Shaping a nanobody against an ASCH domain-containing protein

A phenylalanine stands out from a helix of our target, an ASCH domain-containing protein. The same helix presents an alanine and an arginine, and nearby lies a patch of tyrosines and methionines.

Here is the target: MVFLFKDFHMAPILRGEKTQTRRLHKHPRRVGSIHQCRTTLFGQPFARIRIKRVWQERLCDISVEDALAEGGYTPEEYIRGMLEMHEKRGLQRTDLVWCYEFEVV

And here is the starting nanobody: QVQLVESGGGLVQAGGSLRLSCAASRSILSFRTIGWYRQAPGKQRELVADISSGGRTVYADSVKGRFTIARDNAKNTAYLQMNSLKPEDTAVYYCNAQLRGSFNDGLWGQGTQVTVSS

Here is the predicted structure of the unmutated complex.
């Protein structure tokens, strides 16, 4: 599978500033696995990433350091953005999300 | 209301140079990022170059060594210097900026055509 990102996350990933992502999928990706990064499902990848760490936490428990690693956000900016982006899925602040730390390869 | 105004596109022969400008209606320090994307007919839009508020840059592999992104904070303007242009650089070039304080407040310019003839 691939990781889909919004256009505005492409440059932070390529700059090495965004090194984390949080996902709502049911089956986590494994540490060490390599994935394509795309902005559309059938488009060309803009990067490839290796997963370095995987964990779960509630969305609302994101730390200051981790929110910076998500793309230079404060925790509240990141939480709000996630709730807005996933509004149709009914995401709540207290829902568990899969968290990935990654590096561009 | 924040606006981005692009200029500097045009027709140029291969090997030539152009400088694109993206003037913002407010301080570019209020942006998380500002940068340039391009889209050729029948292709997906791709990142060309980006500069963060902290001054860190990124370039697409296809333009490294030929293009330079810079900003002038006093003029609220980002620049893309494009040297050694090739026909494959032909595209509409778009300025993009992301505001601080919002996950989804990206702004796009209307685009400027760059055409490189062989």
């Amino acid at each position: 599978m691939v990781f889909l990102f919004k256009d505005f996350h492409m440059a932070p990933i390529l700059r090495g500033e965004k090194t984390q992502t949080r996902r709502l999928h049911k089956h986590p990706r494994r540490v060490g696995s390599i994935h394509q990064c795309r902005t559309t499902l059938f488009g060309q990848p803009f990067a490839r990433i290796r997963i370095k760490r995987v964990w779960q936490e509630r969305l609302c428990d994101i730390s200051v350091e981790d929110a910076l690693a998500e793309g230079g956000y404060t925790p509240e900016e990141y939480i709000r953005g996630m709730l807005e982006m996933h509004e149709k899925r009914g995401l709540q602040r207290t829902d568990l999300v899969w968290c990935y730390e990654f590096e561009v390869v | 209301q924040v606006q981005l105004v692009e200029s500097g596109g045009g027709l140029v022969q291969a090997g030539g140079s152009l400088r694109l400008s993206c003037a913002a209606s407010r301080s570019i320090l209020s942006f998380r990022t500002i940068g340039w994307y391009r889209q050729a007919p029948g292709k997906q839009r791709e990142l060309v170059a980006d500069i963060s508020s902290g001054g860190r840059t990124v370039y697409a592999d296809s333009v490294k060594g030929r293009f330079t992104i810079a900003r002038d904070n006093a003029k609220n303007t980002a620049y893309l210097q494009m040297n050694s242009l090739k026909p494959e650089d032909t595209a509409v070039y778009y300025c993009n900026a992301q505001l601080r304080g919002s996950f989804n407040d990206g702004l796009w310019g209307q685009g400027t055509q760059v055409t490189v003839s062989s």

Numbering runs sequentially along each chain, without an antibody scheme. Every structure and binding effect we discuss is computed rather than measured.

At the start, the binder's CDR3 rests Gln98 and Phe103 on that phenylalanine, target Phe8, while CDR2 faces target Ala11 and Arg15. Each mutant is built from the best design so far, the template, and compared with it. Mutations are always in the binder.

We begin with Arg32 to Val in CDR1 and Asp50 to Leu in CDR2. Predicted affinity decreases sharply. In the template, Arg32 forms a salt bridge with target Glu77, and Asp50 with target Arg15. Hydrophobic replacements can make neither, and no reliable binding mode emerges, though we cannot divide the blame.

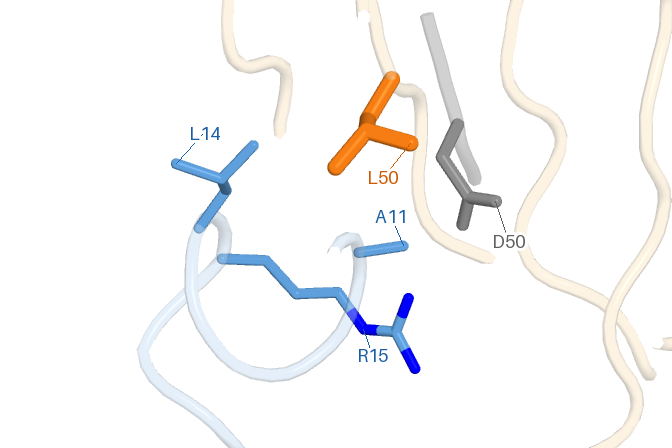
Asp50 to Leu near target Ala11, Leu14 and Arg15, with the old side chain gray, the new one orange and target residues blue. Each close-up shows one of several predicted models, with close polar atoms joined by dashes; the text counts only contacts that most of the models share.

Next come Thr33 to Arg in CDR1 and Val58 to Asp in CDR2, which together are expected to hurt. Thr33 only grazes target Arg15, while Val58 lies against target Leu14 and Arg15. The mutant cannot be placed with confidence. Aspartate may spoil a nonpolar contact, or the new arginine may repel the target's.

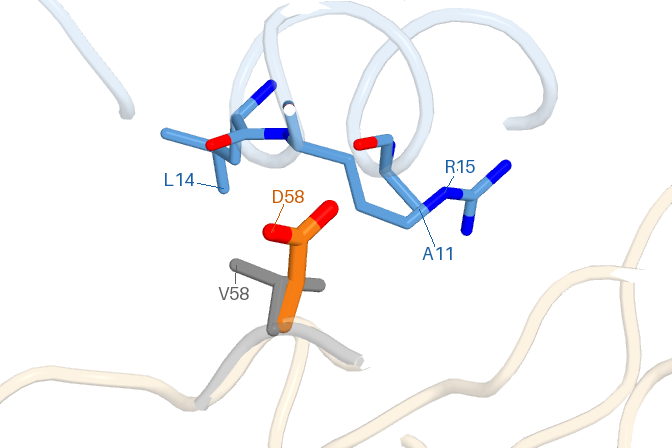
Val58 to Asp, overlaid on the template's pose, with target Ala11, Leu14 and Arg15.

Ser52 to Arg, in CDR2, leaves predicted affinity about the same. Serine sits against target Arg15, which the longer arginine hardly reaches. The binder shifts, so its Arg32 leaves target Tyr73 and pairs with target Glu17, close to the like charge of Arg15. Gains and losses seem to cancel.

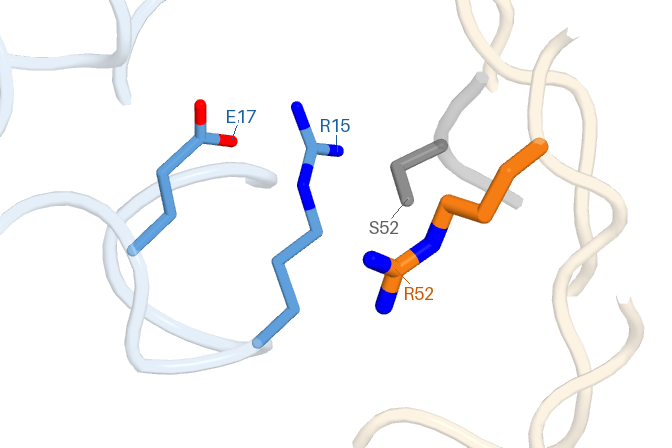
Ser52 to Arg beside target Arg15 and Glu17.

Now we combine Asp50 to Leu with Gln98 to Ser. The predicted effect is strongly negative. The mutant lacks the acid that pairs with target Arg15, has a shorter side chain to offer target Phe8, and finds no convincing pose. Either loss could matter.

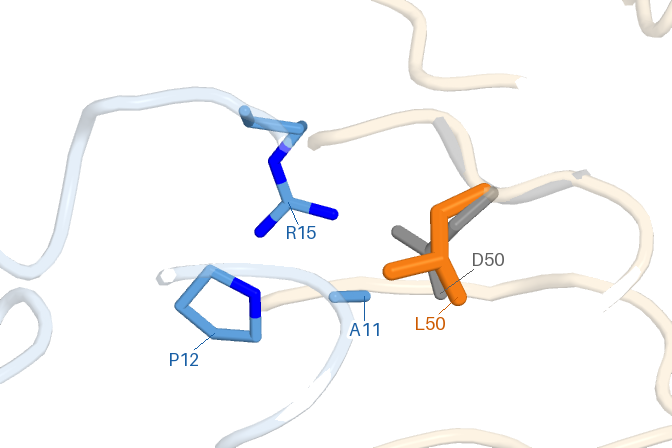
Asp50 to Leu, overlaid on the template's pose, with target Ala11, Pro12 and Arg15.

With Val58 to Gln, the predicted effect is neutral. Valine's packing against target Leu14 and Arg15 gives way to a glancing touch on Arg15. The binder moves, however, and its Thr33 gains a hydrogen bond to that arginine, perhaps in compensation.

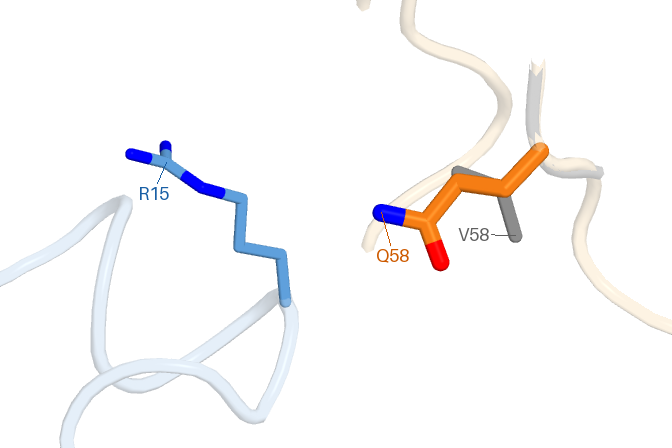
Val58 to Gln near target Arg15, with the template overlaid on the mutant's pose.

Phe103 to Gln is expected to reduce affinity. The ring nestles among target Phe8, His9, Tyr73, Tyr78, Gly81 and Met85, whereas the mutant's placement is uncertain. A polar amide is probably a poor match for this largely nonpolar pocket.

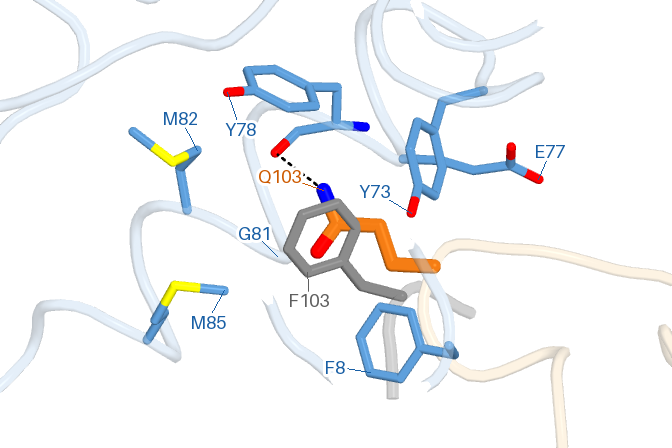
Phe103 to Gln among target Phe8, Tyr73, Tyr78 and Met85.

For Asp50 to Glu, predicted affinity decreases. Aspartate both touches target Ala11 and pairs with target Arg15. Glutamate keeps the charge yet yields no dependable pose, suggesting that length matters too. The starting design is still our template.

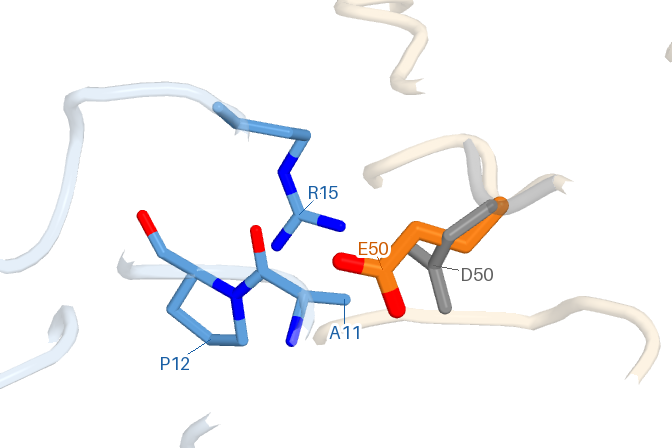
Asp50 to Glu, overlaid on the template's pose, with target Ala11, Pro12 and Arg15.

Gln98 to His is expected to enhance affinity, and this mutant becomes the template. Glutamine contacts only target Phe8, while histidine reaches target Tyr73 as well, plausibly because a flat ring suits these aromatic neighbors. Elsewhere, binder Asn104 gains hydrogen bonds to target Glu84 and the Gly81 backbone, and binder Trp108 meets target Asp7.

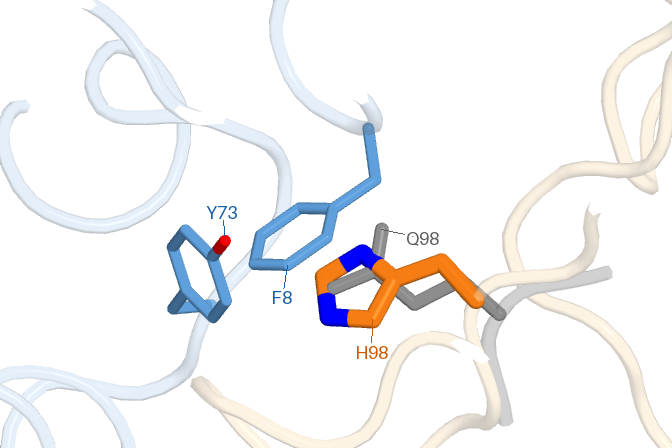
Gln98 to His with target Phe8 and Tyr73.

With Val58 to Leu, predicted affinity increases, and we keep the mutation. In this template valine touches target Ala11 and Arg15. Leucine holds both and adds target Leu14, so its extra carbon appears to extend the hydrophobic contact.

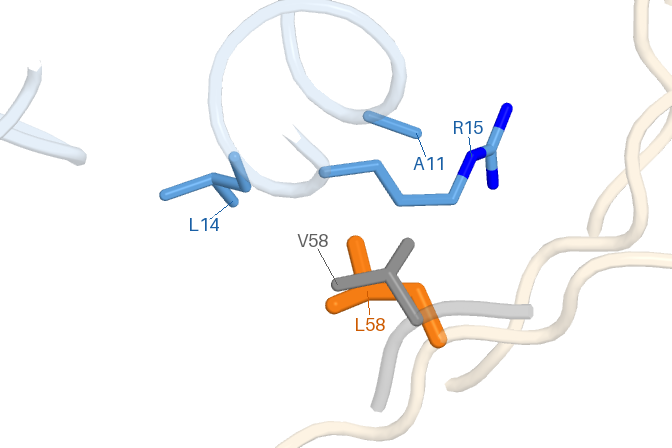
Val58 to Leu with target Ala11, Leu14 and Arg15.

Gly106 to Glu, in CDR3, is expected to help and joins the template. Glycine scarcely meets target Phe8, but glutamate lies against it. In the binder's framework, Tyr37 now contacts target Asp7 and Arg45 recovers a salt bridge to it. These gains apparently outweigh binder Asp105 approaching the like charge of target Glu84.

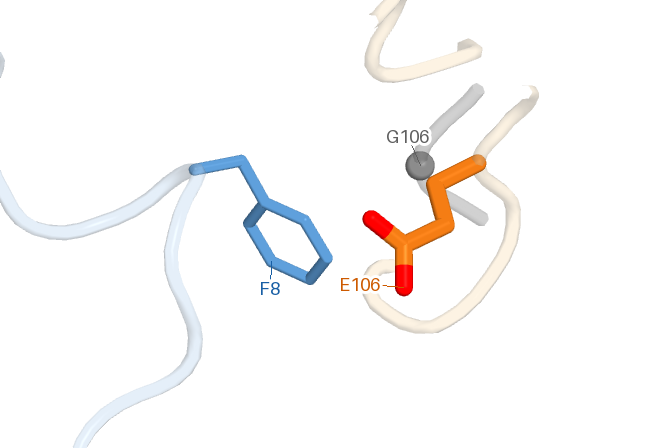
Gly106 to Glu beside target Phe8.

We then pair Thr33 to Asn with Glu106 to Ser. The predicted effect is positive, and both go forward. Where threonine merely brushes target Arg15, asparagine hydrogen-bonds to the backbone of target Phe8 and touches target Pro12. Serine keeps the Phe8 contact, which evidently needs no charge. The new hydrogen bond is a tempting explanation, but neither mutation is tested alone.

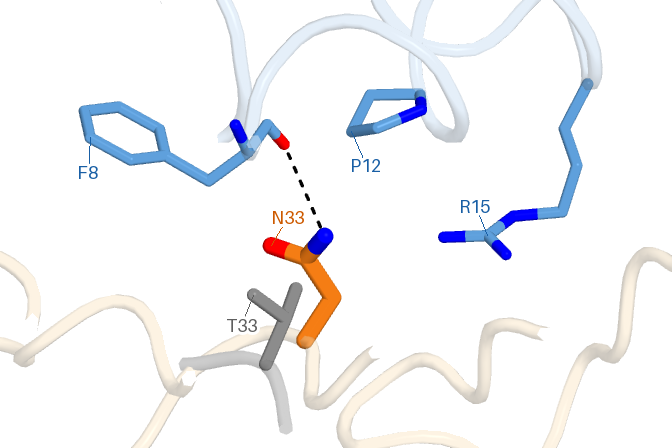
Thr33 to Asn with target Phe8, Pro12 and Arg15.

Arg56 to Tyr, in CDR2, makes little predicted difference, so the template stands. Arginine forms a salt bridge with target Glu17 but also sits near the positive target Arg15. Tyrosine only skims both, probably removing an attraction and a repulsion together.

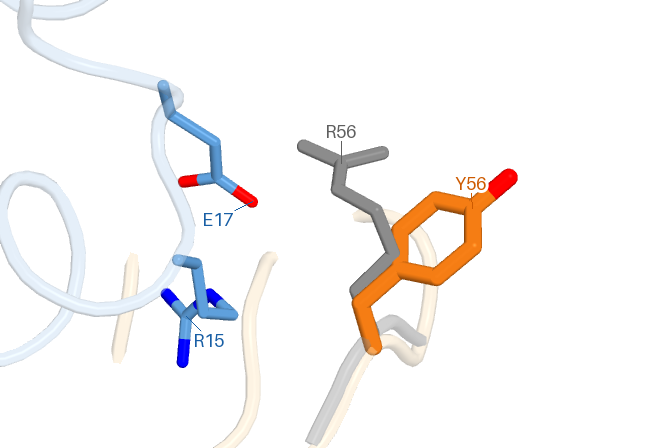
Arg56 to Tyr near target Arg15 and Glu17.

Asn33 to Tyr is expected to reduce affinity greatly. Tyrosine keeps the backbone hydrogen bond and the contact with target Pro12, and even adds packing against target Phe8. But binder Tyr37 and Arg45 lose their hold on target Asp7, so the bulky ring may be accommodated at the framework's expense.

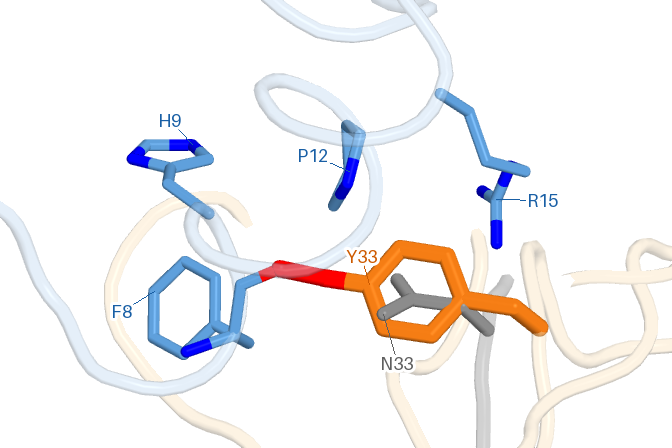
Asn33 to Tyr with target Phe8, His9, Pro12 and Arg15.

For Asp50 to Ile, the predicted effect is strongly negative. Isoleucine cannot replace the salt bridge to target Arg15, and no trustworthy complex results. This single mutation suggests that losing the aspartate could be enough to explain both earlier Leu50 mutants.

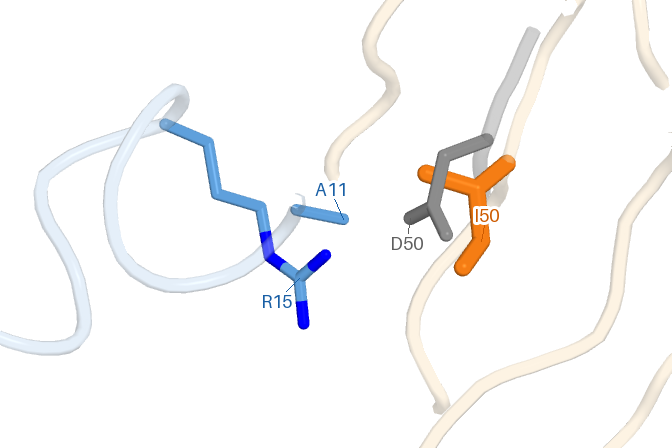
Asp50 to Ile with target Ala11 and Arg15.

His98 to Thr is expected to hurt badly. Histidine lies against target Phe8 and Tyr73, while the smaller threonine just grazes Phe8. Binder Asn33 also loses its hydrogen bond and packing, and binder Tyr37 its packing against target Asp7. The ring seems to help seat its neighbors.

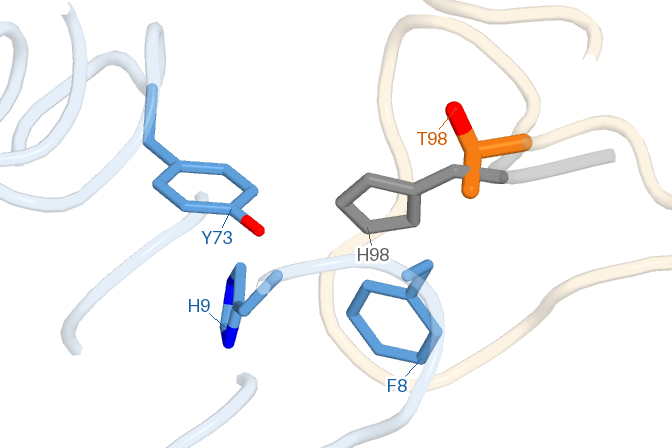
His98 to Thr with target Phe8, His9 and Tyr73.

Now take Phe103 to Ile together with Asn104 to Gln. Predicted affinity increases, giving us a new template. Isoleucine gives up target His9 but keeps Tyr73, Tyr78, Gly81, Met82 and Met85, and position 104 stays on Met85. Binder His98 trades packing for a hydrogen bond with target Tyr73, and binder Asp105 no longer crowds target Glu84. Those indirect changes may explain the gain, which belongs to the pair.

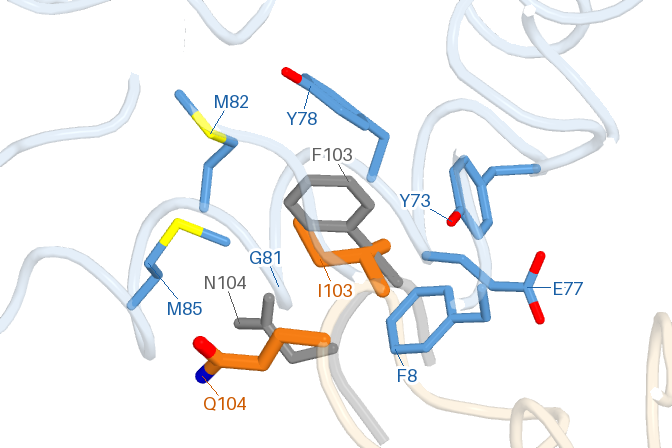
Phe103 to Ile and Asn104 to Gln among target Tyr73, Tyr78, Met82 and Met85.

Leu58 to Tyr leaves predicted affinity essentially level, and leucine stays. Tyrosine covers the same target residues, Ala11, Leu14 and Arg15, while binder Asn33 slips off target Pro12. The larger ring finds no new partner.

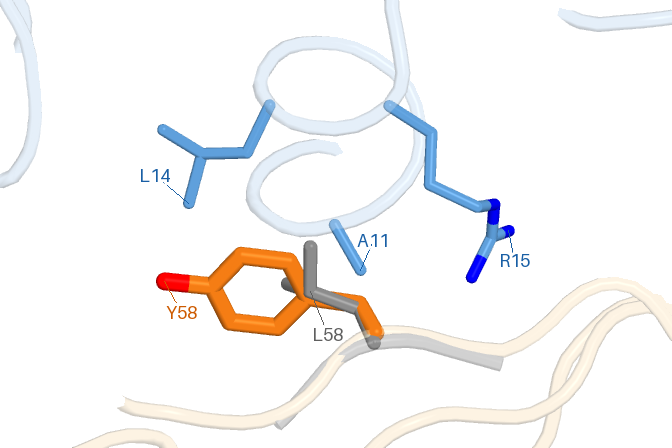
Leu58 to Tyr with target Ala11, Leu14 and Arg15.

With Asn33 to Leu and Gln104 to Arg, predicted affinity decreases steeply. Leucine touches target Phe8 and Pro12 but loses the backbone hydrogen bond. Arginine still lies on target Met85, while binder His98 reverts from hydrogen bonding to packing with target Tyr73. The two lost bonds are a plausible cause, although the mutations' effects cannot be separated.

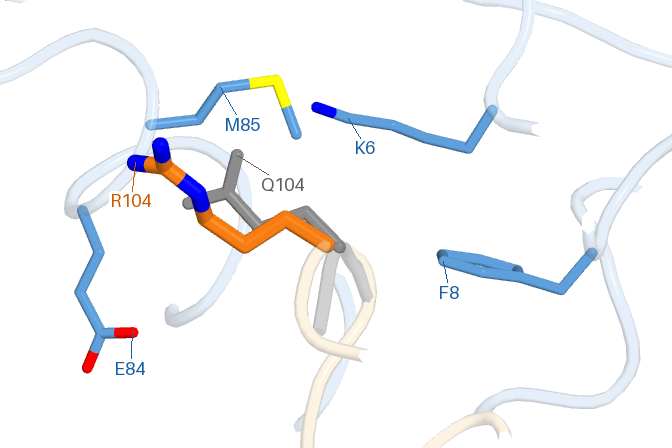
Gln104 to Arg with target Lys6, Phe8, Glu84 and Met85.

Gln104 to Phe is expected neither to help nor to hurt, and is not kept. Beyond target Met85, the ring reaches Lys6, Gly81 and Met82, but binder Ile103 loses its own contact with Met82. The two neighbors may compete for one surface.

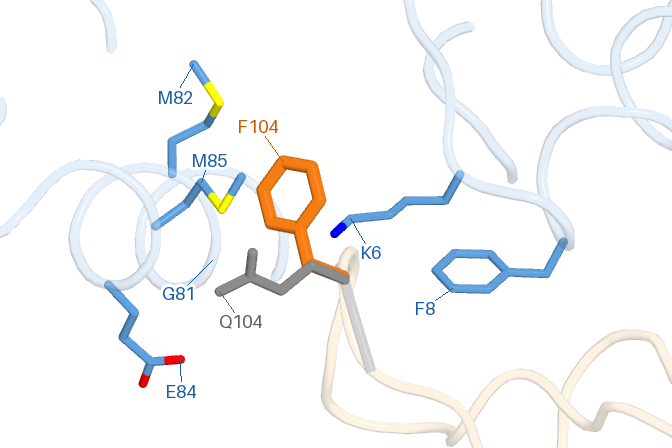
Gln104 to Phe with target Lys6, Gly81, Met82 and Met85.

The best design therefore carries Asn33, Leu58, His98, Ile103, Gln104 and Ser106. Its interface is modelled with confidence, and its predicted binding is far better than that of the starting nanobody.

Here is its sequence: QVQLVESGGGLVQAGGSLRLSCAASRSILSFRNIGWYRQAPGKQRELVADISSGGRTLYADSVKGRFTIARDNAKNTAYLQMNSLKPEDTAVYYCNAHLRGSIQDSLWGQGTQVTVSS

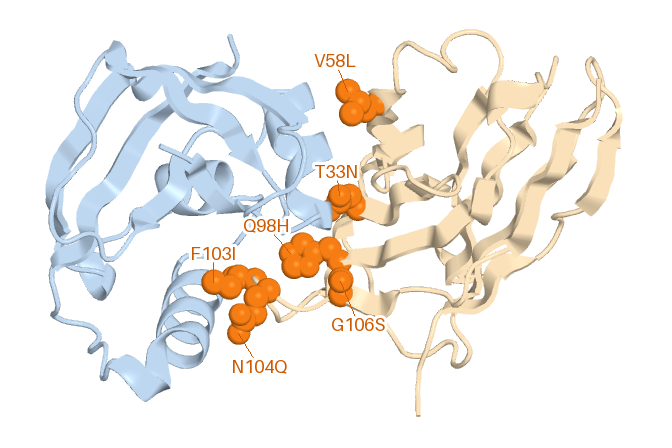
The whole final complex, with the target pale blue, the binder pale orange and the mutated side chains as orange spheres.

So what does this target want? The predictions favor aspartate at binder position 50, facing target Arg15. Around target Phe8, they favor histidine at 98, asparagine at 33 to bond with the backbone, and a side chain at 106, where serine suffices. They prefer a hydrophobic residue at 103 for the target's tyrosine and methionine pocket, and leucine at 58, with tyrosine doing about as well. The best design also keeps binder Arg32 paired with target Glu77, and binder Tyr37 and Arg45 on target Asp7.

Binder positions 52, 56 and 104 look more forgiving. The predictions argue against lengthening the acid at 50 or making it hydrophobic, shrinking 98, making 103 polar, or putting a bulky ring at 33. Added contact at one position appears worthwhile only when the rest of the interface stays in place.